The starting design is a 64-residue minibinder that has no well-defined position on its target, an abasic site processing protein from Bacillota. All structures and outcomes here come from computation, and real binding may differ.

Target: MCGRYSLFFDDEYNRDISEIIKLIKSKYGQIDVKSGEIFPTNTAPVLVEQNSSVTPVPYKWGFPNFRNKGVIINARAETAEEKKTFKDSLLNRRCVIPSTGFYEWDKSKQKYLFNIQGSNALYMAGFYNFFKDEPRFIILTTSANSSVSSIHHRMPVVLEKQQIEDWITDTDKAVSILHNTPPSLIHTSVN

Starting design: QYEVELPEELWKRLEEAFGVEFKDKKKDLKKLAKNEKNWAEYKEVVEKYQEELGEDLPLPPPKF

In silico complex, binder last:
């Protein structure tokens, strides 16, 4: 399960993330996009298809769970195509969640930040839906590859930069990408 | 900032694993999970239940 991610932006360190934030601020004014750790129910930038282009928008993390008062924040890549709650969003409303890495804890409660080596950005696959006109997103998870599995048995579906447009705009390619092995990641111990 | 709603069956498994009865489920679980051995047991119980369900659950975020 991916329940926390990093979103730090600095023009020198992370131009791609900084450009996304600039576009959101220019279009939506001073929306409260948190820098630092992103938690469920926070509003965060995601990339969606609008007017035939990939467009950053500020959406809220988590579908409402109508059986209880909680939220649904992840969907498993292995079964999302079969789940009534997720299928329509997966096929018709895909998004990409830009980040500067995601967090996981091992069995000793040690916190790690995961990134792609040589990259200042980590893009996660997801989808969104509308709940009383409020747009909300979910992050897809998959089985951890060998770069993550010593720490946690699940990881987000991580996209390479060249896959972003295909994930968002092409359903057949998105279904193929959904089941690919994610790229190898590196991790850093965090306080 | 968000509410954690775990299935009743998972609460029952956690109570059995720790040999306790939760009176304030969220507060009691948070207090238990501060200990590393309890954290490891909590993580194992939840992960096993998630694999039985085939779904990821909205769990409380761990503290460092």

Each variant makes substitutions in the binder and is compared with the parent sequence, the best design up to that point.

Ala33Leu + Pro58Ala changes a residue in the binder's second helix and another in its C-terminal loop, neither with reliable contacts beforehand. The variant is predicted to bind far more tightly and becomes the parent sequence. The backbone of Leu33 hydrogen-bonds to target Lys109, while Ala58 rests on target Pro40 and makes a backbone-to-backbone hydrogen bond with target Val71. Removing proline frees an amide NH, which may help this pairing, but the two substitutions cannot be credited separately.

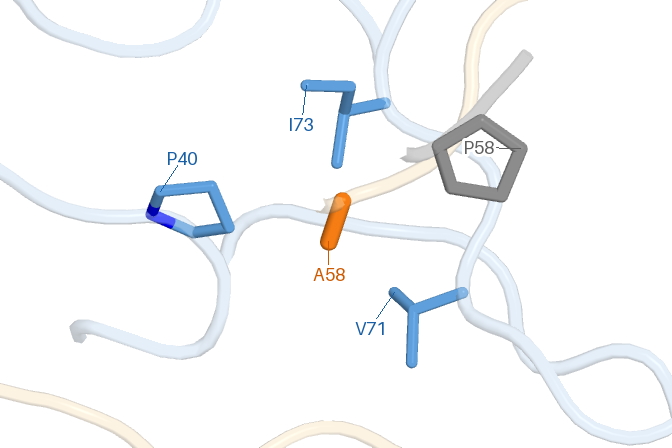
Pro58Ala near target Pro40, Val71 and Ile73, with the old side chain gray, the new one orange and target residues blue. Dashes in these pictures mark polar contacts in a single prediction; the discussion ignores those that don't recur across predictions.

Lys63Asp reverses a charge near the binder's C terminus, where lysine only grazes target Asn191. It comes out ahead in the prediction and is carried forward. Asp63 forms a salt bridge with target Arg4, which probably outweighs repulsion from the target's nearby Glu37.

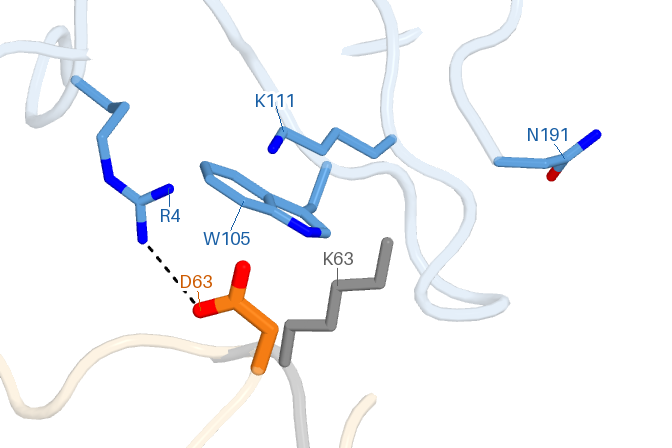
Lys63Asp with target Arg4, Trp105, Lys111 and Asn191.

Glu51Lys reverses a charge in the third helix, at a residue in slight contact with target Arg76. The score is essentially unchanged, so the parent sequence stays. Lysine is just as peripheral, suggesting that charge matters little here.

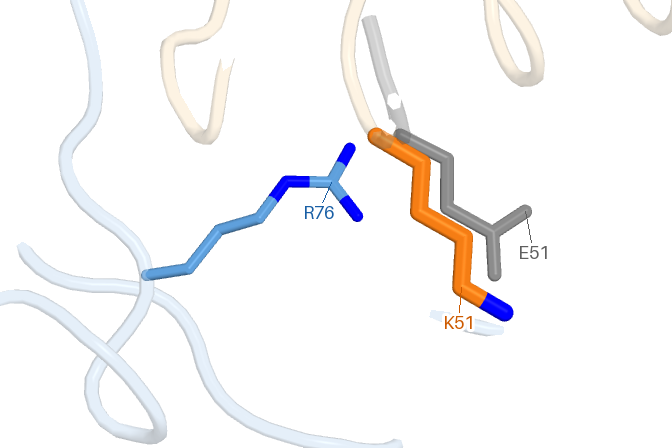
Glu51Lys beside target Arg76.

One turn earlier, Glu47Asp shortens a side chain that lies against target His152 and His153 and hydrogen-bonds to the former. It finishes level with the parent sequence and is set aside. Asp47 keeps only the His153 contact, so the hydrogen bond looks dispensable.

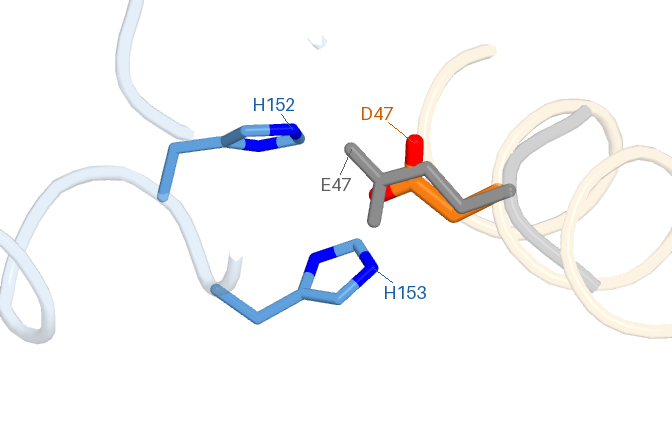
Glu47Asp with target His152 and His153.

Glu44Asp shortens another acid on this helix, one paired with target Lys107. Predicted binding holds steady, and Glu44 stays. Aspartate makes the same salt bridge, presumably because the flexible lysine can reach either acid.

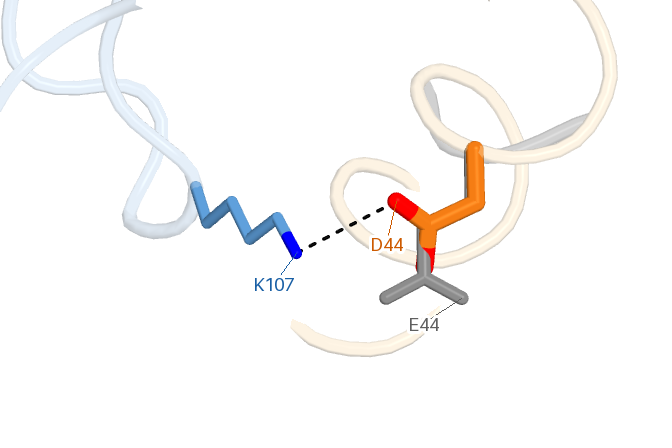
Glu44Asp and target Lys107.

Gly54Asp adds a side chain in the loop after the third helix, where glycine brushes target Arg76, Thr79, Lys83 and Phe86. This variant is predicted to bind much more weakly and is dropped. The backbone of Asp54 hydrogen-bonds to target Lys83, but the binder adopts a different pose. Although the basic neighbours might seem to suit an acid, the loop may depend on glycine's small size or backbone freedom.

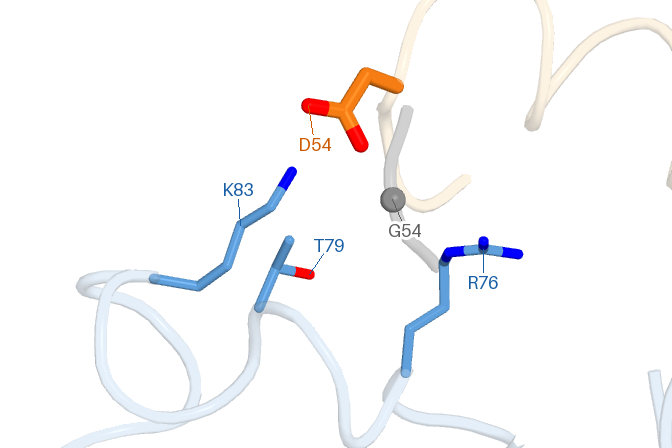
Gly54Asp with target Arg76, Thr79 and Lys83.

Leu57Phe enlarges a loop residue that sits against target Ile72. It is far inferior by the score, and leucine is retained. Phe57 lies on target Asn68 instead, and the binder shifts: its Tyr2 leaves target Phe39 and Pro40, and its Pro7 leaves target Lys69. The rigid ring probably cannot fit where the branched leucine does.

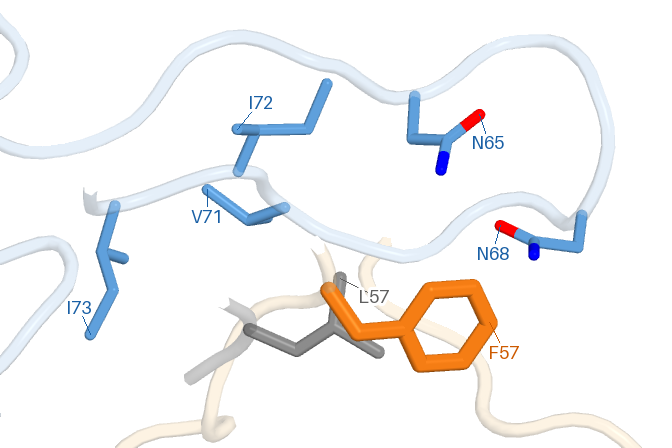
Leu57Phe among target Asn65, Asn68, Val71, Ile72 and Ile73.

Ala40Glu + Gln50Glu puts two acids on the third helix, where Ala40 lightly touches target Lys107 and Gln50 skims target Met1 and Arg76. The pair comes out far behind in the prediction and is discarded. Glu40 presses on target Lys107, binder Lys43 loses its contact with that lysine, and Glu50 remains marginal. Neither acid gains a salt bridge, and either could be responsible.

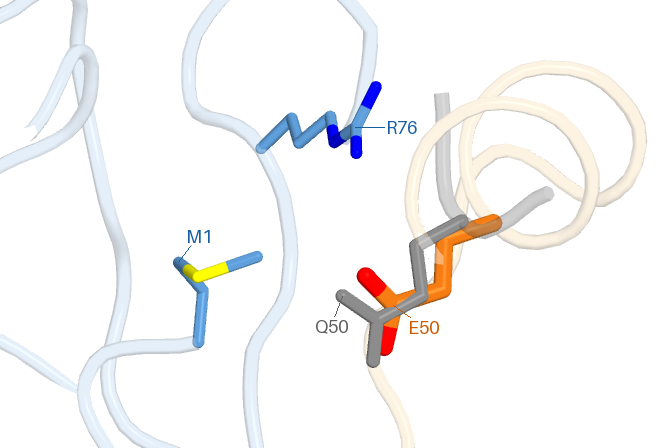
Gln50Glu with target Met1 and Arg76.

In the first helix, Glu8Asp shortens the salt-bridge partner of target Lys69. The prediction hardly moves, leaving the parent sequence in place. The bridge survives, so either length seems to serve.

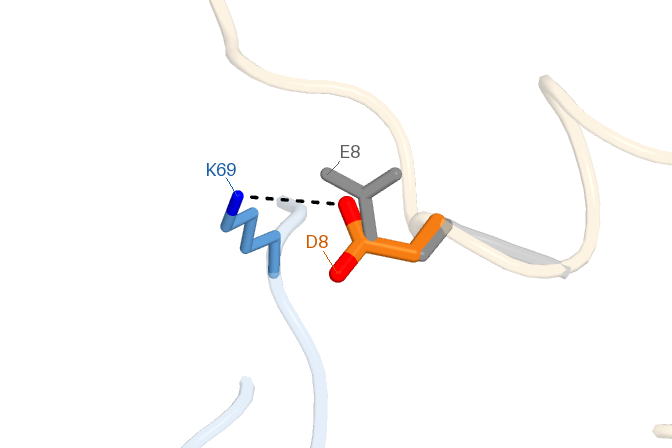
Glu8Asp and target Lys69.

Glu36Arg reverses the charge of a third-helix residue lying against target Ser108. The result is a tie by the score, and Glu36 is kept. Arginine hydrogen-bonds to the backbone of that serine, apparently trading one modest contact for another.

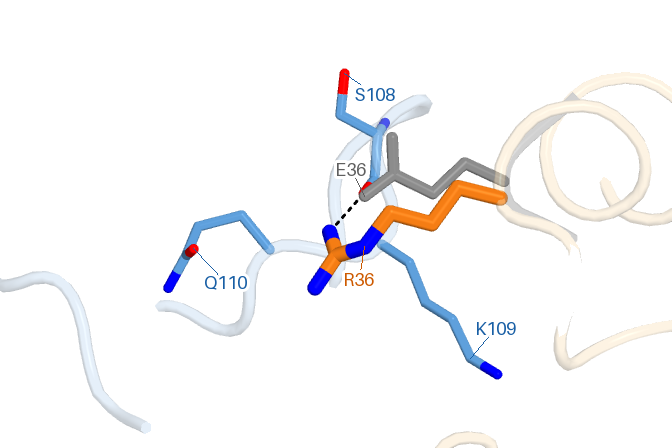
Glu36Arg near target Ser108, Lys109 and Gln110.

Ala40Asp, on its own, revisits the alanine at the edge of target Lys107. It is predicted to bind more weakly and is not kept. Asp40 meets the lysine without forming a salt bridge. Binder Lys43 loses its contacts with target Lys107 and His152, and binder Glu8 its bridge to target Lys69. Together with the earlier double substitution, this suggests that a larger, acidic residue at position 40 disturbs how the helix sits.

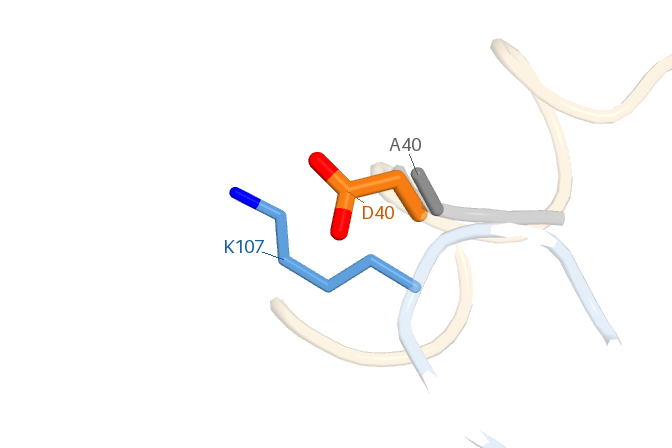
Ala40Asp against target Lys107.

Glu55Phe replaces a loop acid that rests on target Ile72 and Phe86. The variant is superior by the score and becomes the parent sequence. Phe55 touches the same two residues, and an aromatic ring likely suits this hydrophobic patch better than a carboxylate does. Elsewhere, binder Pro62 gains contact with target Lys109. Binder Lys43 leaves target Lys107 here too, so that loss alone is unlikely to explain the results at position 40.

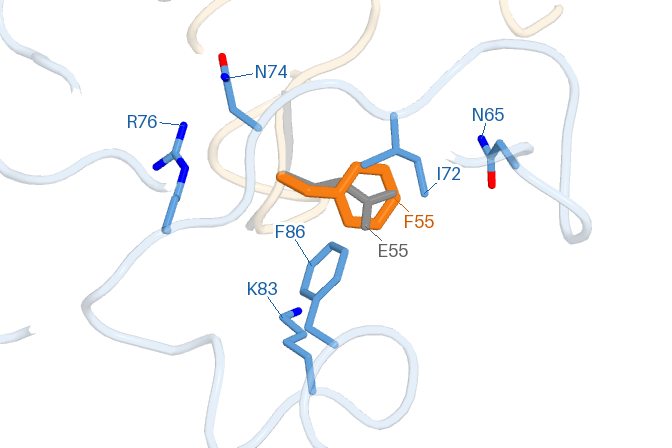
Glu55Phe with target Asn65, Ile72, Asn74, Arg76, Lys83 and Phe86.

Glu47Ser trims and neutralizes the helix residue now lying against target His153. Predicted binding is about the same, and the substitution is not adopted. Ser47 hydrogen-bonds to that histidine, and binder Lys43 reaches the backbone of target Trp105, while binder Glu51 loses a salt bridge with target Arg76. These polar exchanges may simply cancel.

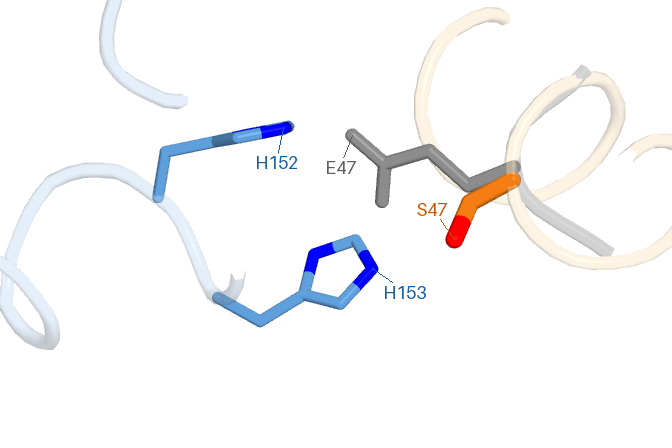
Glu47Ser with target His152 and His153.

Leu59Val shortens a loop residue in contact with target Met1. It is predicted to bind more tightly and joins the parent sequence. Valine keeps that contact, while the backbone of binder Leu53 loses a hydrogen bond to target Lys83, so the contacts do not explain the gain. Possibly a β-branched residue favors an extended backbone in this stretch.

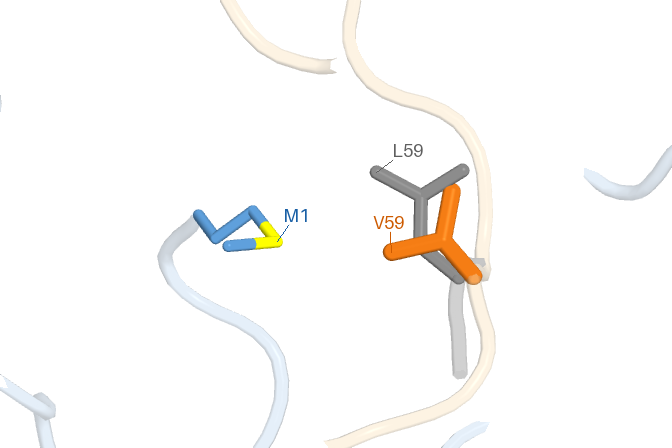
Leu59Val beside target Met1.

Lys43Arg + Glu51Asp alters two third-helix residues: the lysine hydrogen-bonds to target His152, and the glutamate only just reaches target Arg76. The pair is neither ahead nor behind in the prediction, so the parent sequence stands. Arg43 bonds instead to the backbone of target Trp105 and Ile151, and Asp51 forms a salt bridge with target Arg76. Such bonds may gain little over those the same groups make with water.

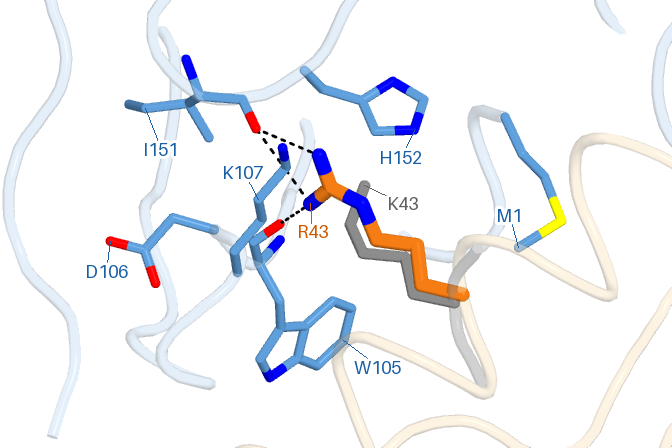
Lys43Arg with target Met1, Trp105, Asp106, Lys107, Ile151 and His152.

Pro7Ala changes the residue just before the first helix, which nestles against target Asn68 and Lys69. It is inferior by the score, and proline stays. Alanine makes only glancing contact with both, so the ring probably supplies useful surface, and perhaps rigidity too.

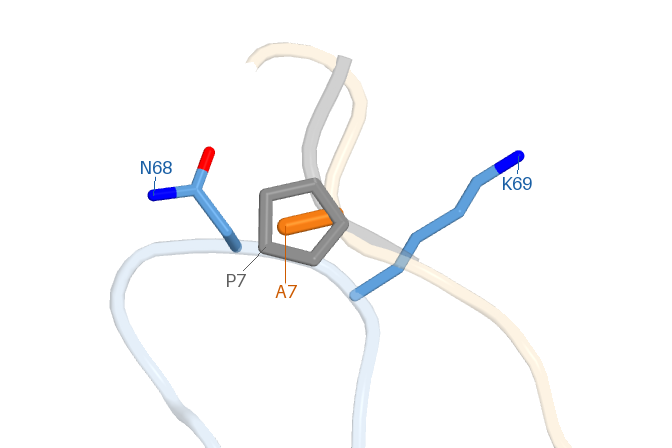
Pro7Ala with target Asn68 and Lys69.

Glu47Asn puts a shorter, neutral amide where glutamate contacts target His152 and His153 and hydrogen-bonds to the former. It scores on a par with the parent sequence and is not taken up. Asn47 touches only His153 of the two, while binder Lys43 gains hydrogen bonds to the backbone of target Trp105 and Ile151. As with aspartate and serine, neither length nor charge appears critical.

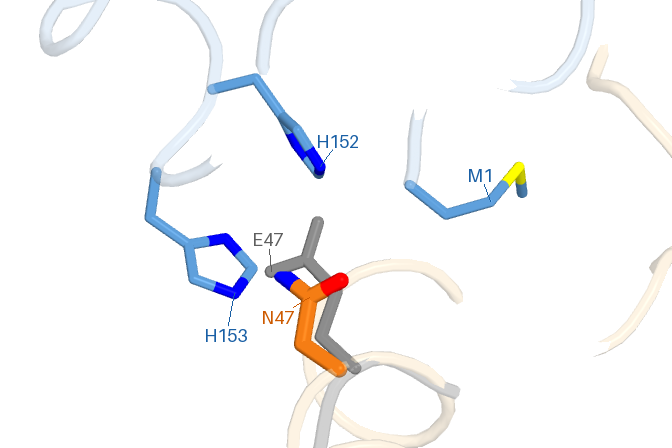
Glu47Asn with target Met1, His152 and His153.

The best design overall carries Ala33Leu + Glu55Phe + Pro58Ala + Leu59Val + Lys63Asp. It has a confidently modelled interface and is predicted to bind far more tightly than the starting design.

Final design: QYEVELPEELWKRLEEAFGVEFKDKKKDLKKLLKNEKNWAEYKEVVEKYQEELGFDLAVPPPDF

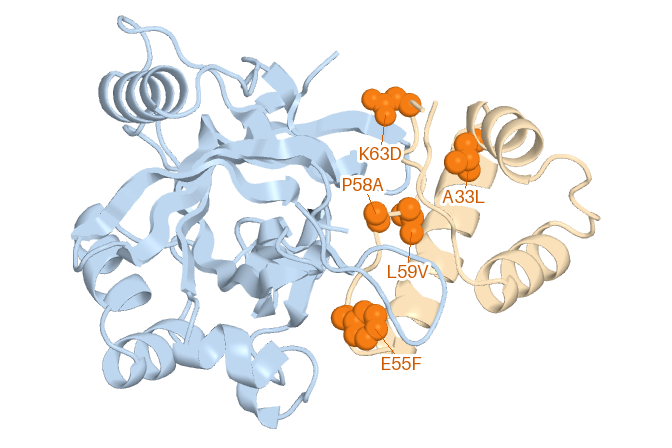
The final complex, with the target pale blue, the binder pale orange and side chains that differ from the start as orange spheres.

Against this target, the predictions favor an extended binder loop that pairs with the target's backbone, through Asp56 to target Ile73 and Asn74 and through Ala58 to target Val71. Its preferred side chains are glycine at 54, an aromatic ring at 55 for target Ile72 and Phe86, leucine at 57, valine at 59 for target Met1, and an acid at 63 for target Arg4. Ala58 and Leu33 are supported only as a pair.

Near the binder's N terminus, the predictions favor proline at 7, flanked by acids at 5 and 8 that pair with target Lys69. On the third helix, binder Trp39 lies against target Trp105 and Lys109, though it was never varied, and alanine is preferred at 40. Positions 36, 43, 44, 47 and 51 tolerate the polar alternatives tried, without predicted gain. The substitutions to avoid are aspartate at 40 or 54, glutamates at 40 and 50 together, phenylalanine at 57 and alanine at 7; a nearby positive charge on the target is not enough to justify adding an acid.